Changing a Nanobody Against a SnoaL-like Protein

The target is a SnoaL-like protein from Actinomycetes: MNCLHRLMVSHHDHLADWLSEGKPGSFQAFLDAHDPDFSLVTVPGELLDLAALRSGLSRGGGSRPGLRIRISDMTHLIPGVCQFREQHEVDNRVVDMRIVTAVVRDGRVLGLQETARPVAED
The starting binder is a nanobody (VHH), with residues counted straight along the chain: EVQLVESGGGLVQAGGSLGLSCSASGLSFSDYANGWYRQAPGKQREFVARISRGGSTKYADTVKGRFTISRDNAKNTVYLQMNSLKPEDTAVYYCSSDFLNIVEYWGQGTLVTVSS

Co-folded model of the target and the binder:
Amino acid sequence: MNCLHRLMVSHHDHLADWLSEGKPGSFQAFLDAHDPDFSLVTVPGELLDLAALRSGLSRGGGSRPGLRIRISDMTHLIPGVCQFREQHEVDNRVVDMRIVTAVVRDGRVLGLQETARPVAED
Amino acid sequence: EVQLVESGGGLVQAGGSLGLSCSASGLSFSDYANGWYRQAPGKQREFVARISRGGSTKYADTVKGRFTISRDNAKNTVYLQMNSLKPEDTAVYYCSSDFLNIVEYWGQGTLVTVSS
Repeated sequence: MNCLHRLMVSHHDHLADWLSEGKPGSFQAFLDAHDPDFSLVTVPGELLDLAALRSGLSRGGGSRPGLRIRISDMTHLIPGVCQFREQHEVDNRVVDMRIVTAVVRDGRVLGLQETARPVAED
Repeated sequence: EVQLVESGGGLVQAGGSLGLSCSASGLSFSDYANGWYRQAPGKQREFVARISRGGSTKYADTVKGRFTISRDNAKNTVYLQMNSLKPEDTAVYYCSSDFLNIVEYWGQGTLVTVSS
């Protein structure tokens, strides 16, 4: 595994730890992994900066008991740019799936663009 | 503690109108997407309307043209105006807030009964 894969896994593990258990420091570690110029294109097509991300997630500690986030199928497009599957599970049941393009600069997440995949109902 | 509280439910005749509101404590609706869902007895909860953090709206096909979602960020309140009500609109209506479809809050619901 390379640095980009480890960064994406760590980034999402910190978020999942915050949301599932409210672990001390996990939210801060998640926030610290972002470039100051970070932007996110959400599934519905909204642009968020880091301040908006912090504000929206700051009340969410412990709100998703049993949540895990699994990263898989990573493709490296060019240096600092990858695509992967992001799967959300609660108690081993898949509740959300996304395809994500990530841009990394200087070891920090500069950009994310997310699209949703329908969760299989079968 | 985050709490969402719906109000405005009641009994209304078919063809009538009813306005629902949802107030929040413990979070700012301006940071969130907000929505209304409904659940009739014995049925699955279904999407009704959503307003994004940026103010864009989306509606279920079954309510388009009859229902309007709006939000007043200064009052920390989201509204659902329901016009031309039908008996099939009878349900418990739930207010929701979400961020990135990963942080979610729900109200306790308010009953709307549409009589023929």
Every structure and every outcome below is a computed prediction; none of it was measured in an assay.

Trial 1. The changes were F29S/G54R/I102L, one in each of the binder's three CDR loops. Together they were computed to be favorable, and the trio became the new reference. Position 29 had no steady contact with the target before or after. At 54, glycine has no side chain to offer and had only grazed the target's E46, whereas R54 lay against it. In CDR3, L102 kept I102's contacts with L19 and H88 and its backbone H-bond to R64, but gave up L67. The neighboring V103 also gained contact with L57. Opposite charges at R54 and E46 may have helped, though the trial cannot divide the credit among the three changes.

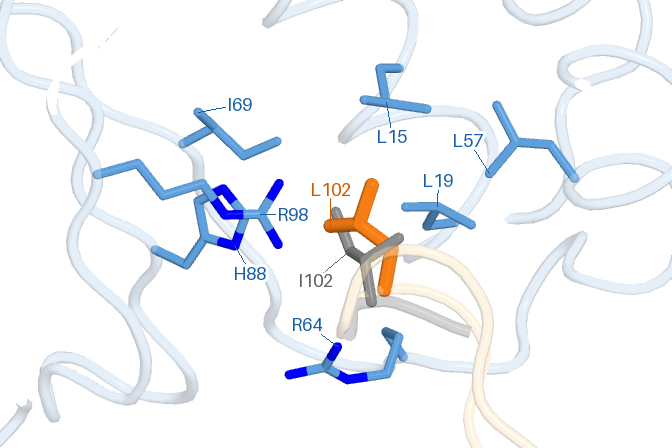
Close-up of I102L, with the old side chain in gray, the new one in orange and target residues, among them L19, L57, R64 and H88, in blue. Throughout, dashed lines are the polar contacts of just the one model drawn; only those that persist from model to model count as bonds in the text.

Trial 2. Y105H, near the end of CDR3, was computed to be neutral, so the reference stayed as it was. The Y105 side chain had formed an H-bond to the backbone of the target's R59. H105 lost that bond and kept only a light touch on R59. Elsewhere, the binder's R53 lost its contact with L48. The tyrosine's bond was perhaps worth little by itself, since its loss, tested here as a single change, cost nothing noticeable.

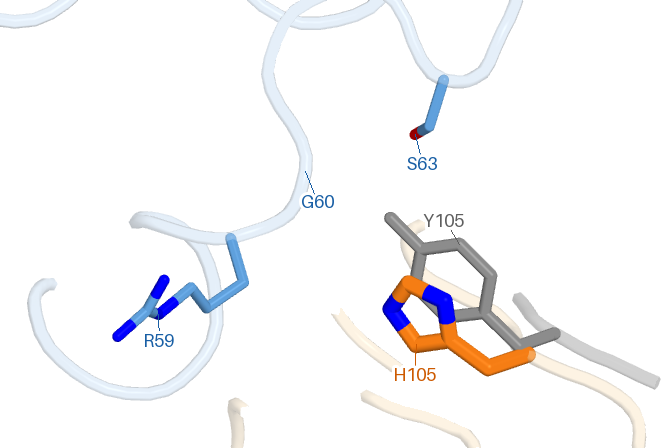
Close-up of Y105H near target residues R59, G60 and S63.

Trial 3. V103A/Y105N, both in CDR3, was computed to be strongly unfavorable, and neither change was carried forward. V103 had sat against L57 and G60 of the target; A103 made only faint contact there and with L19, G56 and S63. N105, like H105 before it, lost the side-chain H-bond to R59's backbone. New contacts did appear: V2 with R59, L102 with L57, and a backbone H-bond from E104 to S63. Against these, Y32 lost its H-bond to the backbone of G56, R53 lost L48 and R54 lost E46. A likely contributor is that alanine is smaller than valine and covers less greasy surface, but the two changes were not separated.

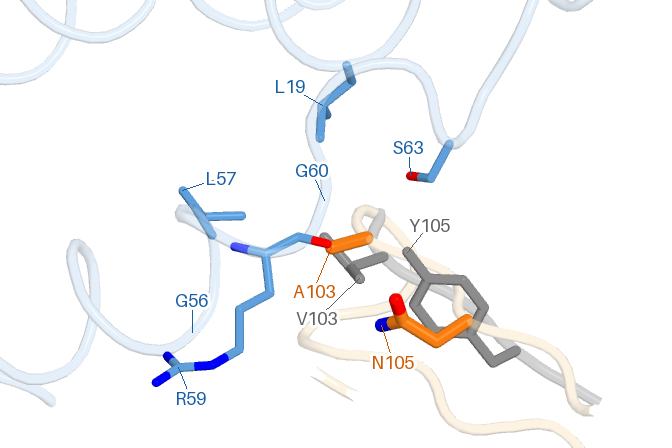
Close-up of V103A/Y105N near target residues L57, R59, G60 and S63.

Trial 4. D31S in CDR1 came together with F99L in CDR3. The pair was computed to be strongly unfavorable, and the reference held. S31 preserved the H-bond that D31 had made to the target's S55. F99 had lain across L48, L53, G56 and L57, and L99 kept all of these except L53. Y32 gained contact with G56, and S52 with E46, while R53 lost its salt bridge with E46 and R54 its contact with the same residue. Leucine is smaller than phenylalanine and has no aromatic ring, which may explain part of the drop, although D31S cannot be cleared on this evidence.

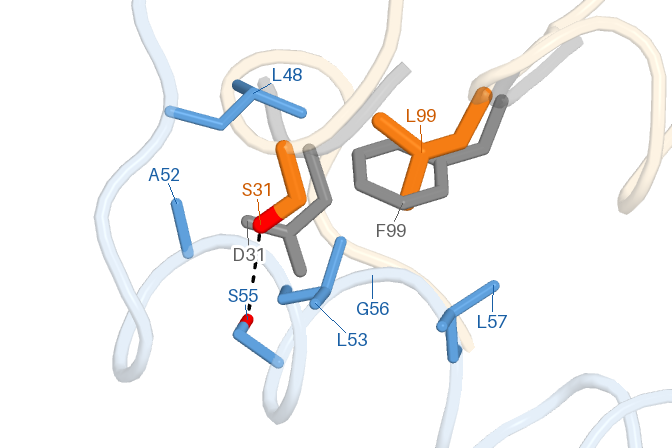
Close-up of D31S/F99L near target residues L48, L53, S55, G56 and L57.

Trial 5. R53L, a single change in CDR2, was computed to be neutral, and the reference was kept. R53 had formed a salt bridge with the target's E46 and rested against L48. L53 had no charge to offer E46 and only brushed both residues. Its neighbors took up new bonds, however: S52 formed an H-bond to E46, R54 formed a backbone H-bond to E46, and the R54 side chain bonded to the backbone of L47. These replacements may have made up for the lost salt bridge.

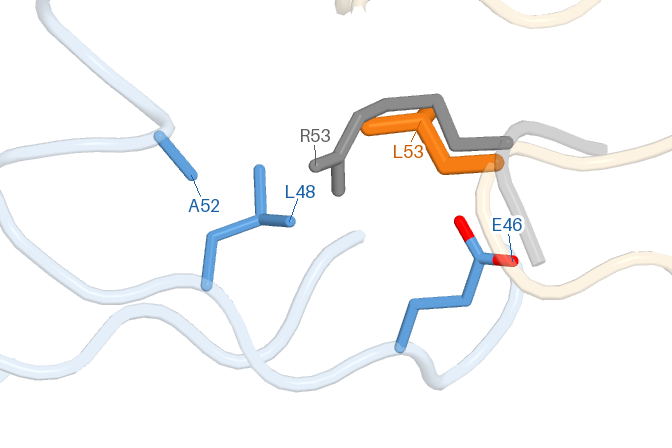
Close-up of R53L near target residues E46, L48 and A52.

Trial 6. Y32T/F99L/Y105L changed one aromatic residue in CDR1 and two in CDR3. The set was computed to be strongly unfavorable and was dropped. In the reference, the side chains of Y32 and Y105 formed H-bonds to the backbones of G56 and R59, while F99 covered L48, L53, G56 and L57. For the changed binder, the modelling did not settle on a trustworthy placement, so there are no new contacts to compare. Losing three aromatic side chains at once may have left too little to hold the loops in place, but which loss mattered most is unknown.

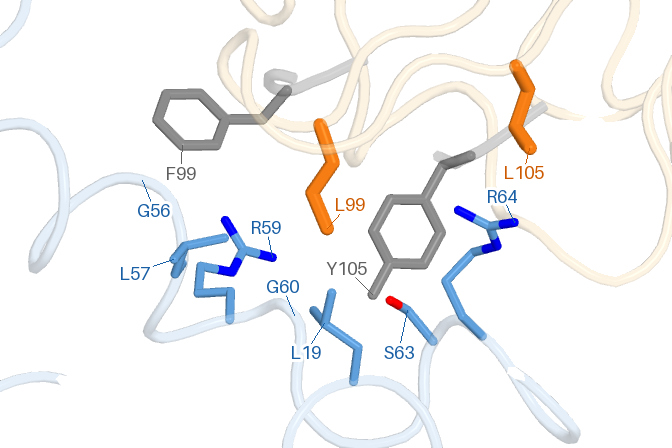
Close-up of F99L/Y105L near target residues G56, L57, R59 and R64.

Trial 7. L27W, in CDR1, was computed to be unfavorable, and L27 remained in the reference. Leucine had only skimmed the target's R59, and the much larger tryptophan did no more. Elsewhere, L102 gained contact with L57 and R53 lost contact with L48. That loss is a weak explanation, because it also occurred with Y105H, which was neutral. The contacts do not account for this result.

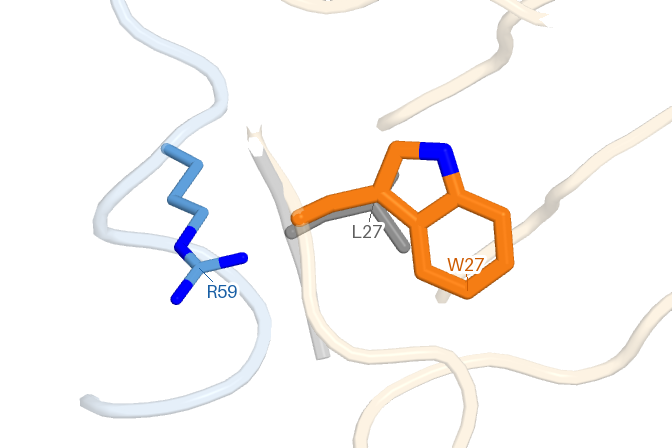
Close-up of L27W near target residue R59.

Trial 8. F99I/L102K/V103I, three changes in CDR3, was computed to be neutral, and the reference did not change. The binder was predicted to sit differently on the target, so this was not a simple swap of side chains. I99 now met T42 and P44 instead of the L48, L53, G56 and L57 group, and I103 met L48 instead of L57 and G60. K102 left L19, H88 and its backbone bond to R64; it lay along L15, L40 and L53 and formed a salt bridge with E114, though close to the like charge of R98. The new salt bridge may have offset some of what was given up. Because the pose moved, the trial says little about these residues in the original one.

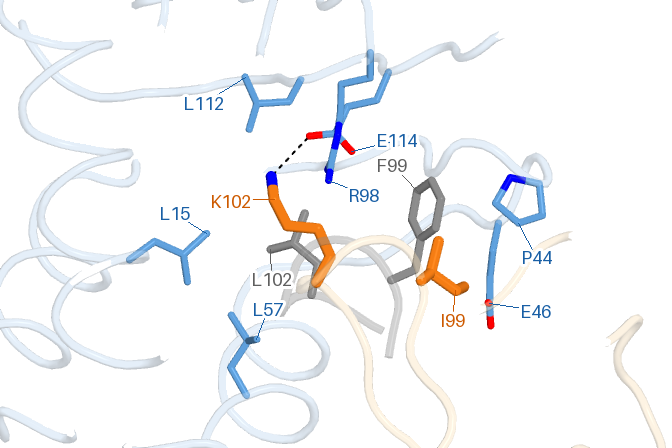
Close-up of F99I/L102K, with the old binder laid onto the new pose, near target residues L15, P44, R98 and E114.

Trial 9. S29F/L100M/L102I returned positions 29 and 102 to their starting residues and added a new change at 100. The combination was computed to be unfavorable, leaving the reference in place. F29 made no steady contact, just like S29, and I102 matched L102 at L19, H88 and R64. M100 kept L40 and the backbone H-bond to R98, but exchanged T42 for L48 and L53. Nearby, N101 lost its side-chain H-bond to D96 and gained a backbone H-bond to R98, while R53 lost L48 and R54 lost E46. The loss of polar and charged contacts around the changed residues may have contributed, but no single change can be blamed.

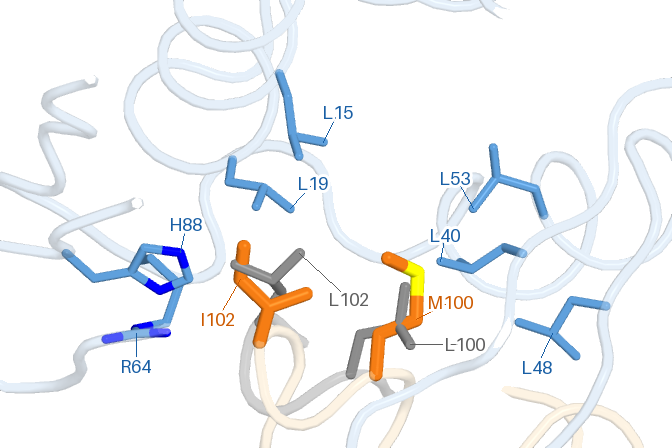
Close-up of L100M/L102I near target residues L19, L40, L48, L53 and H88.

Trial 10. L27G in CDR1 was joined by F99I in CDR3. This pair was computed to be strongly unfavorable, and it was not kept. L27 had made only slight contact with R59, whereas F99 had covered L48, L53, G56 and L57. The model gave no dependable placement for the changed binder, so its contacts cannot be read. Isoleucine lacks phenylalanine's flat ring, and glycine has no side chain at all; either loss could have unsettled the fit.

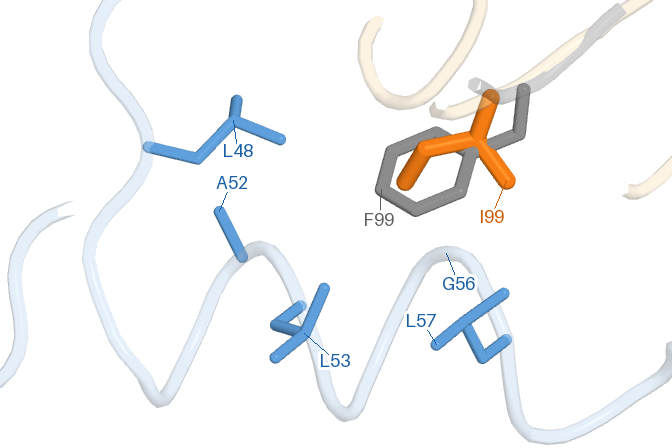
Close-up of F99I near target residues L48, L53, G56 and L57.

Trial 11. A33T, a single change in CDR1, was computed to be favorable, and T33 entered the reference. Neither alanine nor threonine made steady contact with the target at this position. Elsewhere, L102 gained contact with L57 and R54 lost contact with E46. The L57 contact is not a sufficient reason, since it also appeared in the unfavorable L27W trial. Any benefit was probably indirect, perhaps through the binder's own structure, but the contacts do not show how.

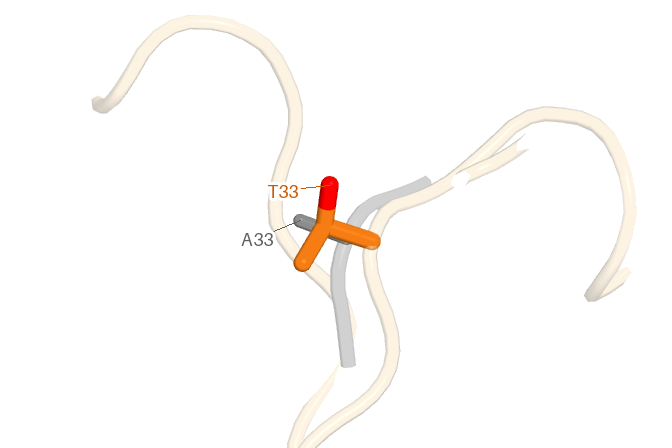
Close-up of A33T, where no target residue is close enough to be drawn.

Trial 12. S28T in CDR1 and D98N in CDR3 were tried together. They were computed to be favorable, and both joined the reference. Neither position made steady contact with the target, before or after. The one recorded difference at the interface was a loss: N101 no longer formed its H-bond to D96. D98N also removed a negative charge from the binder, but nothing in the contacts links that to the gain, and the two changes were never tested apart.

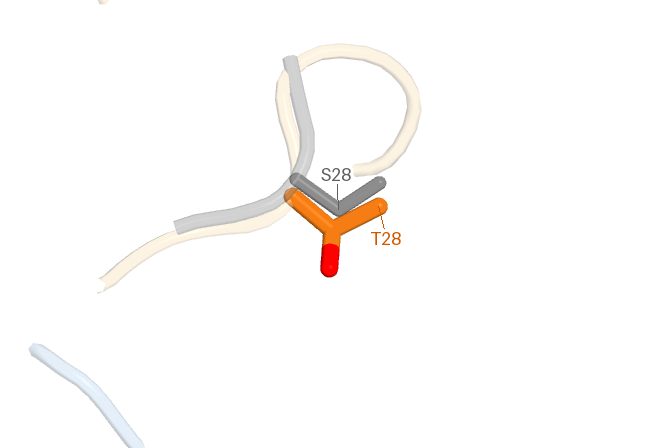
Close-up of S28T, where no target residue is close enough to be drawn.

Trial 13. L100E/N101D, side by side in CDR3, was computed to be neutral, so the reference stood. E100 lost the contact with L40 that L100 had made, though it kept T42, and it came near the like charges of E46 and E114. D101 likewise approached D96. L102 also lost its contact with H88. Even so, residue 100 kept its backbone H-bond to R98 and residue 101 kept its own to R64. Those bonds do not depend on the side chains, which may be why the added negative charges did not show a clear penalty.

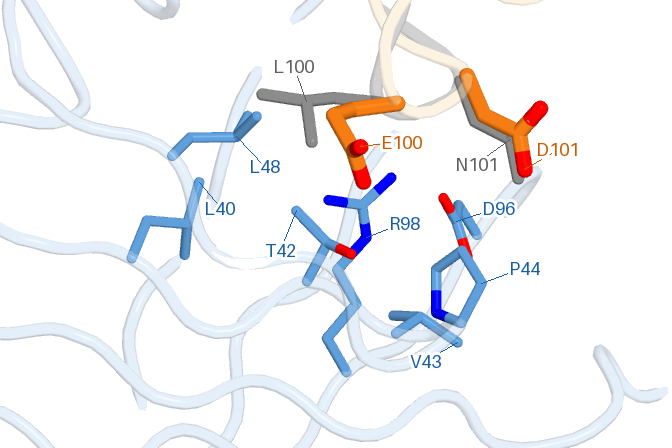
Close-up of L100E/N101D near target residues L40, T42, D96 and R98.

Trial 14. V103Q, a single change in CDR3, was computed to be strongly unfavorable, and V103 stayed in the reference. On contacts alone, glutamine looked well placed: it kept L57 and G60, added L19, and its side chain formed H-bonds to the backbones of G56 and G60. D31 also gained an H-bond to S55. In exchange, Y32 lost contact with G56, and L102 with H88. A plausible reason is the cost of setting a polar side chain against the greasy L19 and L57, a cost the new H-bonds may not have repaid.

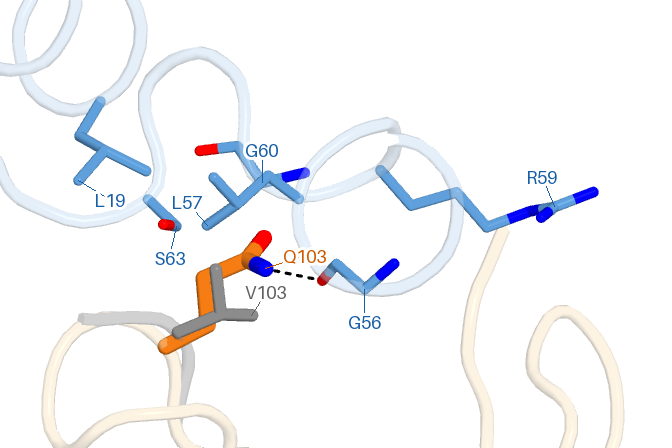
Close-up of V103Q near target residues L19, G56, L57 and G60.

Trial 15. G26Y in CDR1 and F99W in CDR3 both brought in larger aromatic residues. They were computed to be strongly unfavorable together, and the reference kept G26 and F99. W99 touched the same residues as F99: L48, L53, G56 and L57. Y26, by contrast, lost the backbone H-bond that G26 had made to R59, and only grazed that residue. E104 gained a salt bridge with R64, and Y105 gained contact with S63, but Y32 lost G56, L100 lost L40 and L102 lost H88. The added bulk may have pushed neighboring residues out of place, though the trial cannot say which change did more harm.

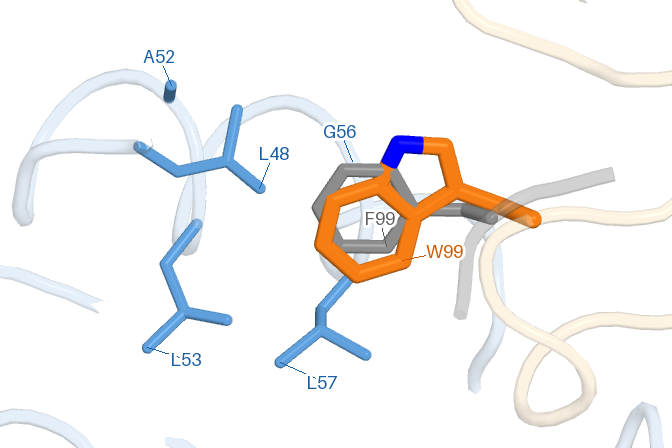
Close-up of F99W near target residues L48, L53, G56 and L57.

Trial 16. R54A, in CDR2, was computed to be neutral, and R54 was retained. The arginine had lain against E46, and its side chain had formed an H-bond to the backbone of L47. A54 lost that bond and scarcely reached E46. The nearby R53 still held its salt bridge with E46, which may have covered for the missing charge.

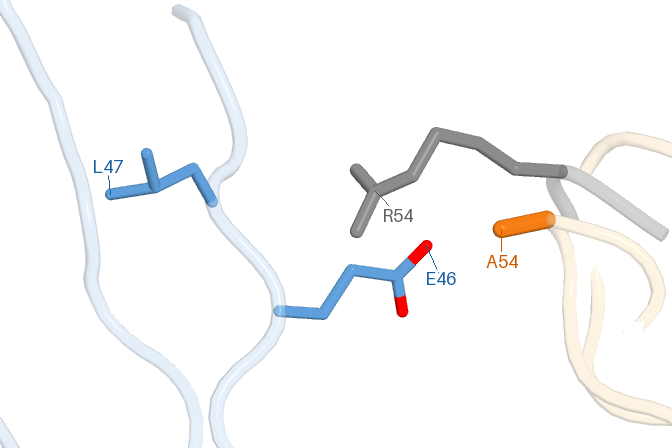
Close-up of R54A near target residues E46 and L47.

The best design overall was therefore the reference left by trial 12, which carries S28T/F29S/A33T/G54R/D98N/I102L relative to the start. It was computed to be far more favorable than the starting binder, with moderate confidence in its predicted interface.

The final sequence is: EVQLVESGGGLVQAGGSLGLSCSASGLTSSDYTNGWYRQAPGKQREFVARISRRGSTKYADTVKGRFTISRDNAKNTVYLQMNSLKPEDTAVYYCSSNFLNLVEYWGQGTLVTVSS

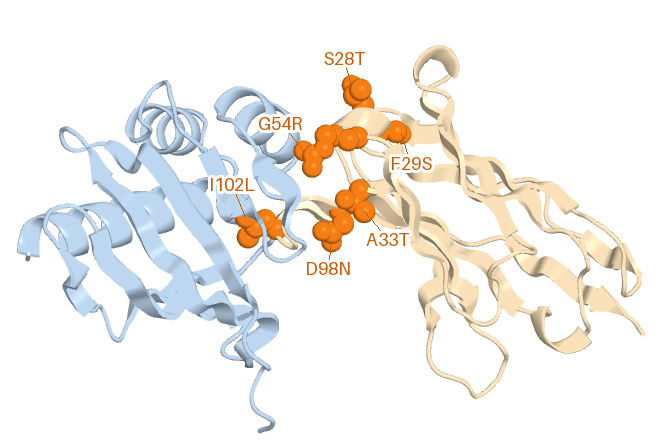
The whole final complex, with the target in pale blue, the binder in pale orange and the side chains that differ from the start shown as orange spheres.

What this target wants, according to the predictions, is first a greasy CDR3. F99 covers L48, L53, G56 and L57, and the predictions favor keeping it: leucine, isoleucine and tryptophan never improved on it, though each was tried only alongside other changes. V103, against L57 and G60, favors a greasy side chain of about valine's size. Glutamine alone was strongly unfavorable there, and alanine was too, in company with Y105N. At 102, leucine suits L19, L57 and H88, but its advantage over isoleucine was never isolated.

Second, the target offers a negative charge at E46, which suits arginine at 53 and 54. Either arginine could be replaced singly without a clear loss, so the two may partly cover for each other.

Third, backbone H-bonds matter to the picture: G26 to R59, L100 to R98, and N101 and L102 to R64. The predictions favor leaving G26 small. Positions 100 and 101 tolerated acidic side chains while their backbone bonds remained. Y105 tolerated histidine, but asparagine and leucine appeared only in strongly unfavorable combinations. Y32, which meets G56, is also best kept, with the caution that its replacement was tested only in a group.

Finally, residues away from the target can count. A33T helped without touching it, as did S28T/D98N as a pair, while a bulky tryptophan at 27 was unfavorable. The predictions favor modest changes at such positions, and they warn against judging a change only by the contacts it adds.